Student: The target is the FtsK domain of the ESX-3 secretion system protein EccC3 from Mycobacterium tuberculosis.

Target sequence: GEPLMFDLKDEAEGGMGPHGLMIGMTGSGKSQTLMSILLSLLTTHSAERLIVIYADFKGEAGADSFRDFPQVVAVISNMAEKKSLADRFADTLRGEVARREMLLREAGRKVQGSAFNSVLEYENAIAAGHSLPPIPTLFVVADEFTLMLADHPEYAELFDYVARKGRSFRIHILFASQTLDVGKIKDIDKNTAYRIGLKVASPSVSR

Starting minibinder: DDERLKRRIKKVFDKFSKTDIEGVVRVLLFMYKKFKKAGDYRAAKIFRELYIEFYREWERRRQ

Computed backbone of the complex, before any changes:
């Protein structure tokens, strides 16, 4: 049957993180599902509300076809071929996290005398009339994530940090892999504890 | 504008149709139905038009 992951179940379960895990199955359903998720988000969100980083370890997903969308701020492909590309992905993610932390700190000091703790608080200040630039949700596709961590275990701390801060900073990572790979199951299980309700929300919620 | 968005979306589907046009047709139909149900008729129109284009191409390849 056809995979039903297109709906990005809006399961607002307590205690579940802002990140998703997708396991690629038979019949190349992973690529169709990724395409459906990305096109749904890109069709329903402006670049003021959503930016996308597409990281593809092997370069098989056709990620380059997304480069023309204004929301797509980076496509980093073929990281298996060059360590410098994997380092670039890590640096890009670190930079965006640091930028969001700075924005929350600076705006919070101006509005309330102390850093905002979340993008939600920042957005509440905008709704209250404060003049602040919007902070888009960052949606990160990490395709073949288990292979990347096998080659670059030093990035585990970065992903742990992002996993913990994703809800507050509006950073959502969709981890995609073709297998549950027994050598990486515990790492994926740790991150799937945060798998729920991409904070951009499914297209049905953002309606 | 809608034509620019449609062109970007079509480029993605063109890429995937090289290996799985039947899958592309199914995804396009799914996206059309999803946006129609949500009341987003501008998005629904884009996906309906692309569905027709790729369905005709799929039929052509099968002959």
């Amino acid at each position: 049957g056809e995979p039903l992951m297109f709906d990005l179940k809006d399961e607002a379960e307590g205690g579940m993180g802002p990140h998703g895990l997708m396991i690629g199955m038979t019949g190349s359903g992973k690529s169709q599902t990724l395409m459906s998720i990305l096109l749904s988000l890109l069709t329903t969100h402006s670049a003021e509300r959503l930016i996308v980083i597409y990281a593809d370890f092997k370069g098989e997903a056709g990620a380059d076809s997304f480069r023309d969308f204004p929301q797509v701020v980076a496509v980093i492909s073929n990281m298996a071929e060059k360590k410098s590309l994997a380092d670039r992905f890590a640096d890009t993610l670190r930079g965006e996290v640091a930028r969001r932390e700075m924005l929350l700190r600076e705006a919070g000091r101006k509005v309330q005398g102390s850093a905002f703790n979340s993008v939600l608080e920042y957005e509440n200040a905008i709704a209250a009339g404060h003049s602040l630039p919007p902070i888009p949700t960052l949606f990160v596709v990490a395709d073949e994530f288990t292979l990347m961590l096998a080659d670059h275990p030093e990035y585990a701390e970065l992903f742990d940090y992002v996993a913990r801060k994703g809800r507050s900073f509006r950073i959502h990572i969709l981890f995609a892999s073709q297998t549950l790979d027994v050598g990486k199951i515990k790492d994926i299980d740790k991150n799937t504890a945060y798998r729920i309700g991409l904070k951009v929300a499914s297209p049905s919620v953002s309606r | 504008d809608d034509e620019r968005l449609k062109r970007r979306i079509k480029k993605v589907f063109d890429k995937f149709s090289k290996t799985d046009i039947e899958g592309v047709v199914r995804v396009l139909l799914f996206m059309y139905k999803k946006f129609k149900k949500a009341g987003d008729y501008r998005a629904a129109k884009i996906f309906r038009e692309l569905y027709i284009e790729f369905y005709r191409e799929w039929e052509r390849r099968r002959q």

Tutor: All structures and outcomes here are computed rather than measured, so real binding may differ.

Student: How does mutating the binder's R to A at position 8 affect recognition of the target?

Tutor: Predicted recognition suffers badly. R8, on helix 1, hydrogen-bonds to the backbone of target D68 and lies against D68 and F69. Alanine keeps only the F69 contact, suggesting that reach matters here.

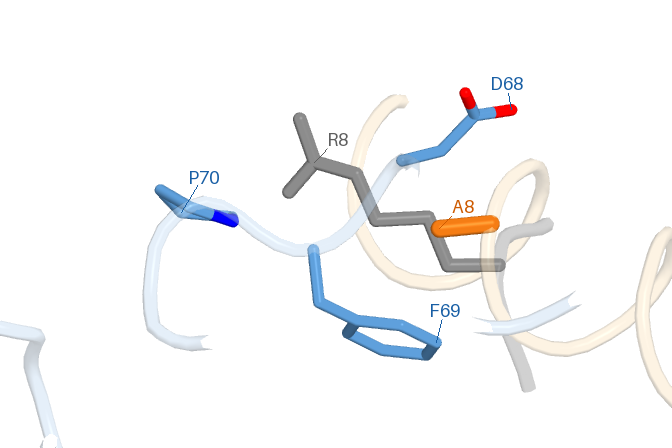
R to A at position 8, with the old side chain gray, the new one orange, and target D68, F69 and P70 blue. Dashes in these pictures mark polar contacts in a single prediction; a bond that most other predictions lack is treated as absent in the text.

Student: Rate R to V at position 8 plus V to S at 12 as positive, negative or null for affinity.

Tutor: Strongly negative, by prediction. In the incumbent, V12 nestles among target M35, L39, S65, F66 and F69. Polar serine probably suits that largely greasy patch poorly, but R8 changes too, and the variant cannot be placed reliably.

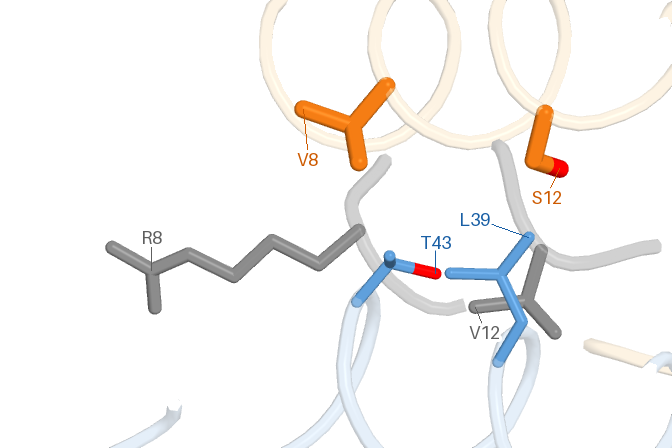
V to S at position 12 and R to V at 8, with the old binder overlaid on the new pose, near target L39 and T43.

Student: Would I regret ordering V to K at position 27 with A to Q at 43?

Tutor: Probably; predicted binding gets far worse, with no dependable pose. V27, on helix 2, rests against target Q32 and M35, while binder A43 just grazes target T43. Burying lysine's charge may be costly, though neither mutation is tested alone.

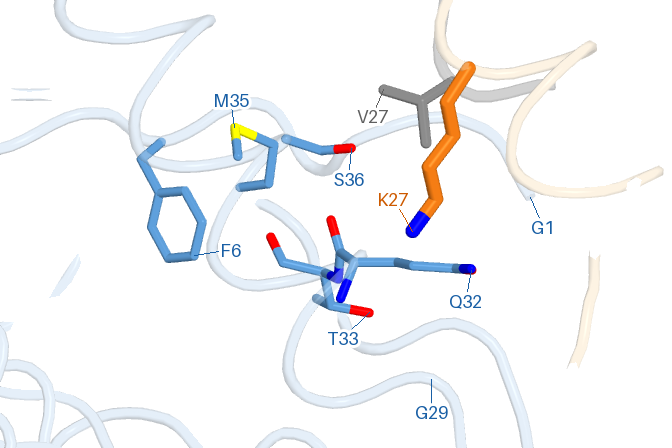
V to K at position 27, with target residues including Q32, M35 and S36.

Student: Take I to L at position 9, G to S at 23, V to L at 27 and K to Y at 34. Weaker than the incumbent, or stronger?

Tutor: Much weaker, as modelled. Originally, I9 touches target L39 and F69, and both G23 and V27 sit by target Q32; binder K34 skims target S40. Larger side chains might crowd the helix 2 face, but the new pose is too uncertain to tell.

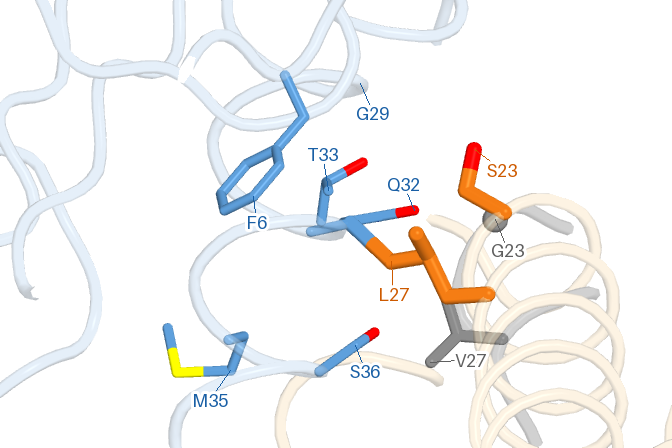
V to L at position 27 and G to S at 23, with target residues including Q32 and M35.

Student: Give me a verdict on R to A at position 8, V to H at 27, F to Y at 30 and A to K at 43.

Tutor: Decline, in predicted binding. H27 and Y30 reach target F6, and K43 hydrogen-bonds to the backbone of target T43. However, the hydrogen bonds to target D68 and Q32 vanish, as does some packing against L39 and F69. The gains apparently fail to cover those losses.

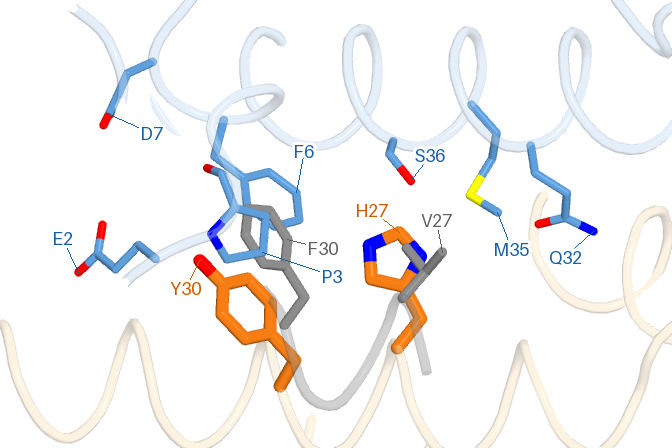
V to H at position 27 and F to Y at 30, with target residues including P3, F6 and M35.

Student: Any binding penalty from K to E at position 15?

Tutor: None predicted, and no bonus either. Both side chains touch target S65, and glutamate adds G62. This helix 1 site seems to accept either charge, and the starting design remains the incumbent.

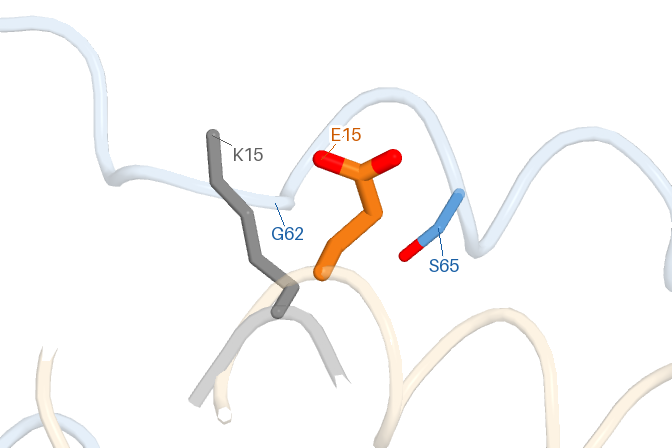
K to E at position 15, beside target G62 and S65.

Student: What happens to recognition with I to L at position 9 and F to Y at 16?

Tutor: It looks essentially the same in the prediction, so neither is kept. L9 preserves the contacts with target L39 and F69, while Y16 stays on target M35 and adds G62. Such similar side chains plausibly do the same jobs.

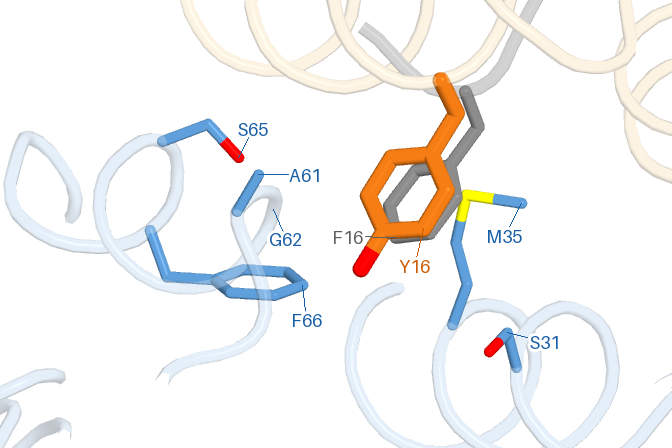
F to Y at position 16, with target residues including M35 and G62.

Student: How would you rate R to E at position 26 with F to Y at 47 for affinity?

Tutor: Positive, by prediction, and this becomes the incumbent. F47, on helix 3, only brushes target T43, whereas tyrosine settles against it and forms a hydrogen bond. The added hydroxyl is a tempting explanation, but position 26 could contribute despite having no steady target contact before or after.

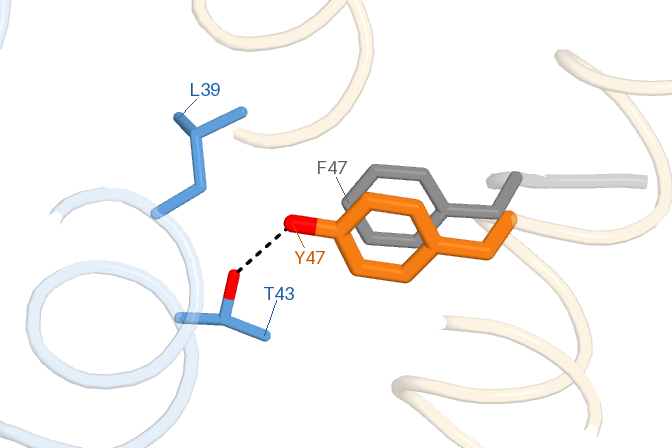
F to Y at position 47, near target L39 and T43.

Student: Would I regret combining K to E at position 15, D to N at 20, K to S at 34 and D to N at 40?

Tutor: No, predicted binding improves slightly, and all four carry forward. E15 adds target G62, and position 34 trades a hydrogen bond to target S40 for contact with P3. In the binder's loops, N20 loses the hydrogen bond to target Q32, and N40 still just skims target T44. These mixed changes don't clearly explain the gain.

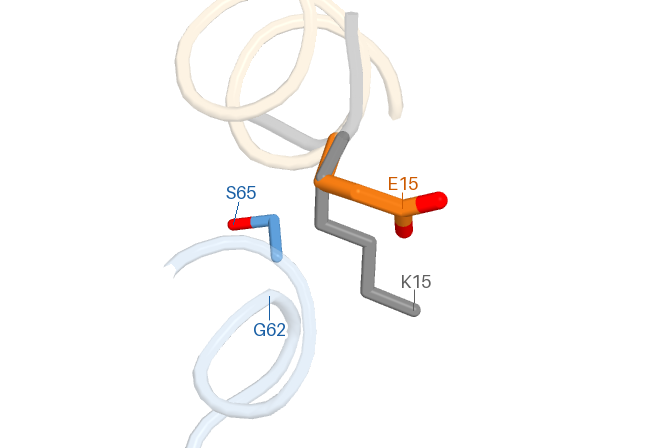
K to E at position 15, with target G62 and S65.

Student: Is binding weaker or stronger with K to D at position 11, V to T at both 12 and 27, and Y to A at 47?

Tutor: Expect it far weaker; no trustworthy pose emerges. K11 forms a salt bridge with target D68, which aspartate would likely repel. The threonines put hydroxyls where valines meet target M35, and alanine cannot replace tyrosine's hydrogen bond to target T43. Any of these could contribute.

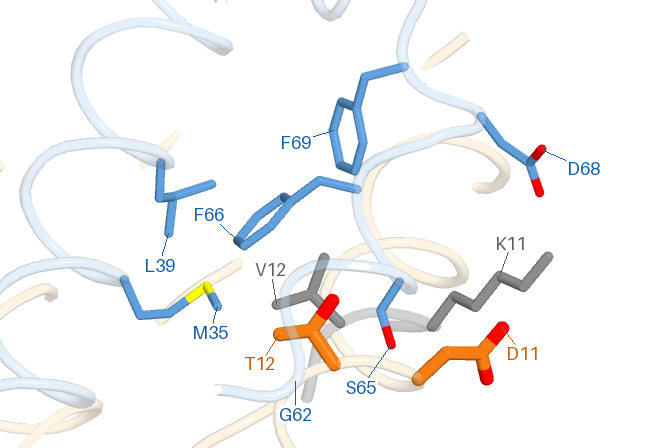
V to T at position 12 and K to D at 11, with target residues including M35, D68 and F69.

Student: What follows from F to N at position 35?

Tutor: Decline, and a large predicted one. F35, on helix 2, lies against target M5, T43 and T44, while asparagine holds no steady contact. Helix 1 also loses some packing, so the ring may help seat the whole binder.

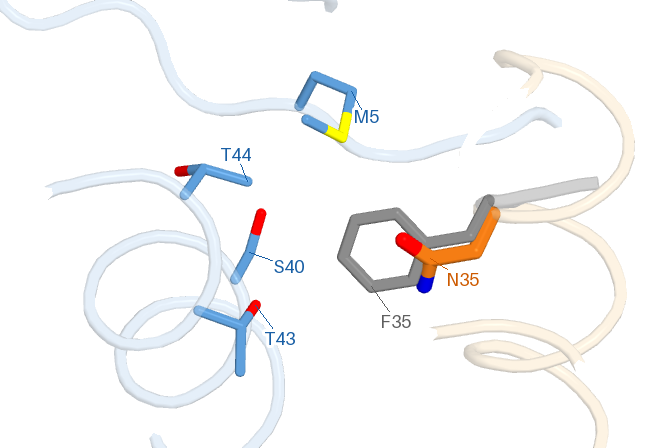
F to N at position 35, near target M5, S40, T43 and T44.

Student: Does G to Q at position 23 carry a penalty?

Tutor: No, nor a predicted bonus, so glycine stays. Glutamine hydrogen-bonds to target Q32, which glycine hardly reaches. The bond may merely repay the cost of displacing water and ordering a flexible side chain.

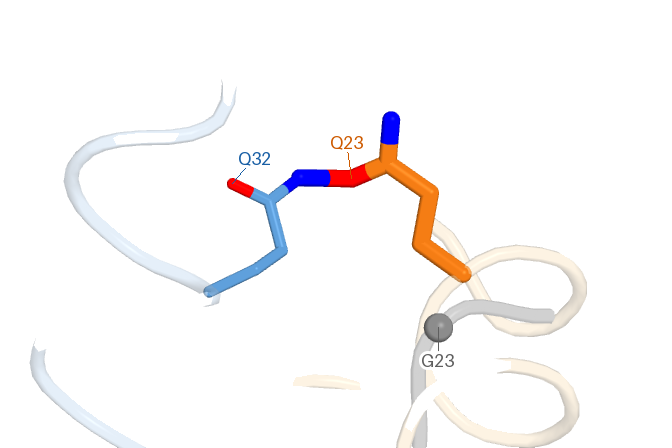
G to Q at position 23, beside target Q32.

Student: Help me understand how S to N at position 34 affects recognition.

Tutor: Modelled recognition is about the same, and serine stays. Both small polar residues touch target P3, so the swap probably changes little that matters.

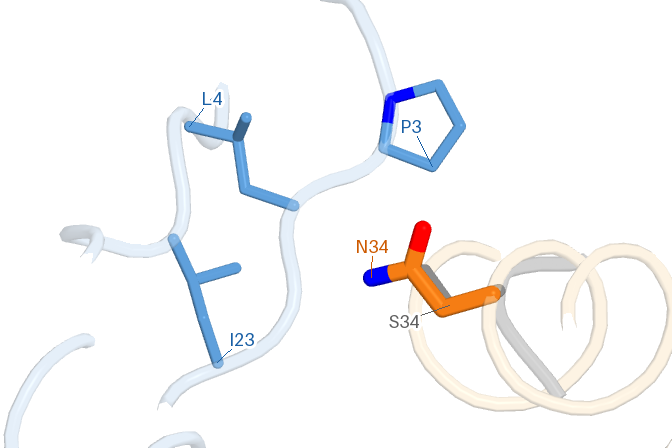
S to N at position 34, near target P3, L4 and I23.

Student: Is L to A at position 28 positive, negative or null for affinity?

Tutor: Positive, as computed, making this the incumbent. Neither residue at this helix 2 site steadily touches the target. Binder K11 gains packing against target D68 while binder V12 and F35 lose some, so contacts don't explain the result. Perhaps the helices settle together differently.

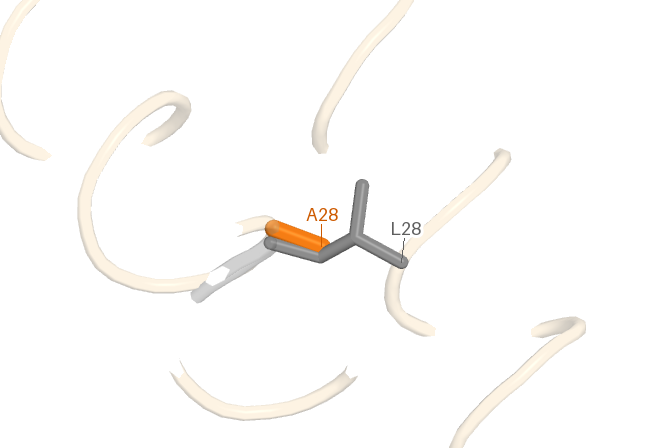
L to A at position 28, with no target residue close enough to draw.

Student: Might I regret E to N at position 15, G to S at 23, S to V at 34 and Y to M at 47?

Tutor: Probably; expected binding gets worse. N15 hydrogen-bonds to the backbone of target A61, and S23 and V34 meet target Q32 and M5, respectively. But M47 gives up tyrosine's hold on target T43, a plausible cause that this variant doesn't isolate.

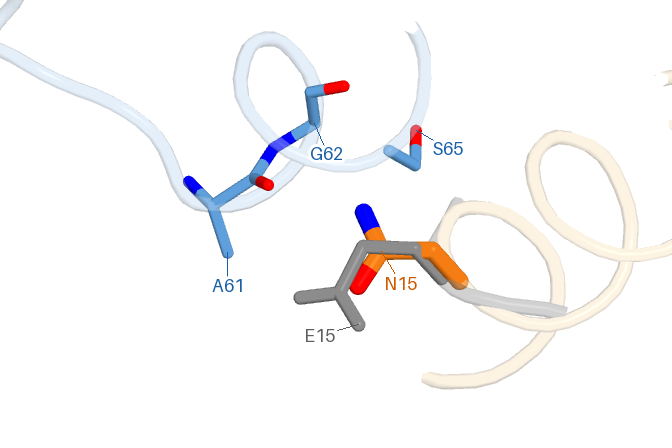
E to N at position 15, near target A61, G62 and S65.

Student: Would R to L at position 8, E to Y at 15, M to L at 31 and S to N at 34 bind weaker than the incumbent, or stronger?

Tutor: Probably neither; the predictions are roughly equal. L8 loses the backbone hydrogen bond but still lies against target D68 and F69. Y15 keeps target G62 and S65, L31 keeps target S36 and L39 but not S40, and N34 hydrogen-bonds to target R207. Leucine's bulk may suffice at position 8, or the other mutations may compensate.

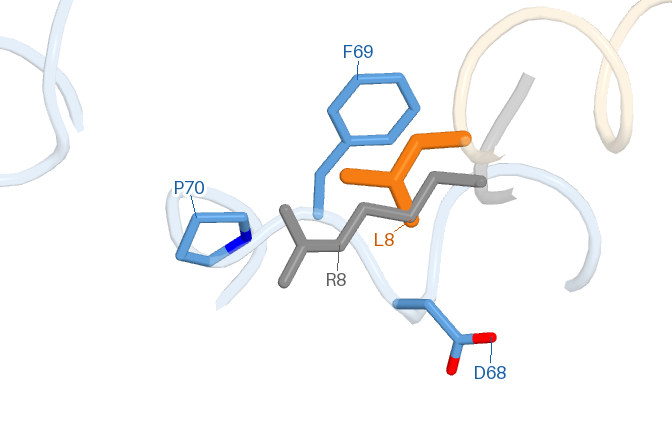
R to L at position 8, beside target D68, F69 and P70.

Student: Which design comes out best overall?

Tutor: The incumbent carrying E15, N20, E26, A28, S34, N40 and Y47. It is predicted to bind far better than the start, with a confidently modelled interface.

Its sequence: DDERLKRRIKKVFDEFSKTNIEGVVEVALFMYKSFKKAGNYRAAKIYRELYIEFYREWERRRQ

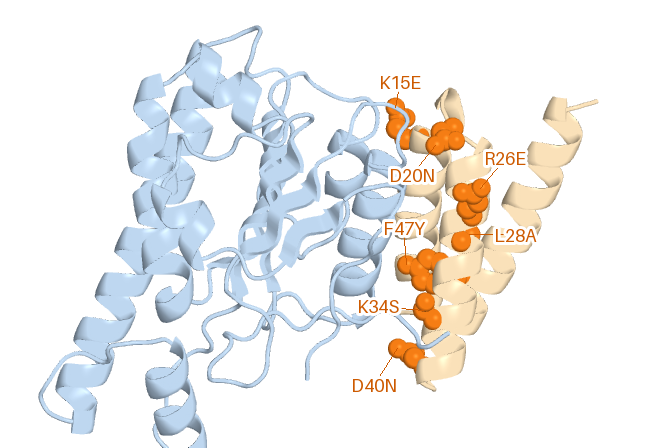
The final complex, with the target pale blue, the binder pale orange and side chains that differ from the start as orange spheres.

Student: What does this target want from a binder?

Tutor: The predictions favor hydrophobic side chains at binder positions 9, 12, 13, 16, 27 and 31, covering the patch around target M35, L39, F66 and F69. By target D68, they favor a positive residue at binder position 11 and a sizeable one at 8, arginine or possibly leucine. At target T43, they favor the binder's aromatic F35 and hydrogen-bonding Y47. Alanine is preferred to leucine at binder position 28, while 15, 23 and 34 tolerate some variety.

They argue most directly against alanine at binder position 8 and asparagine at 35. Less certainly, since these mutations come in combinations, they disfavor polar residues at 12 and 27, a negative charge at 11, and giving up the tyrosine at 47.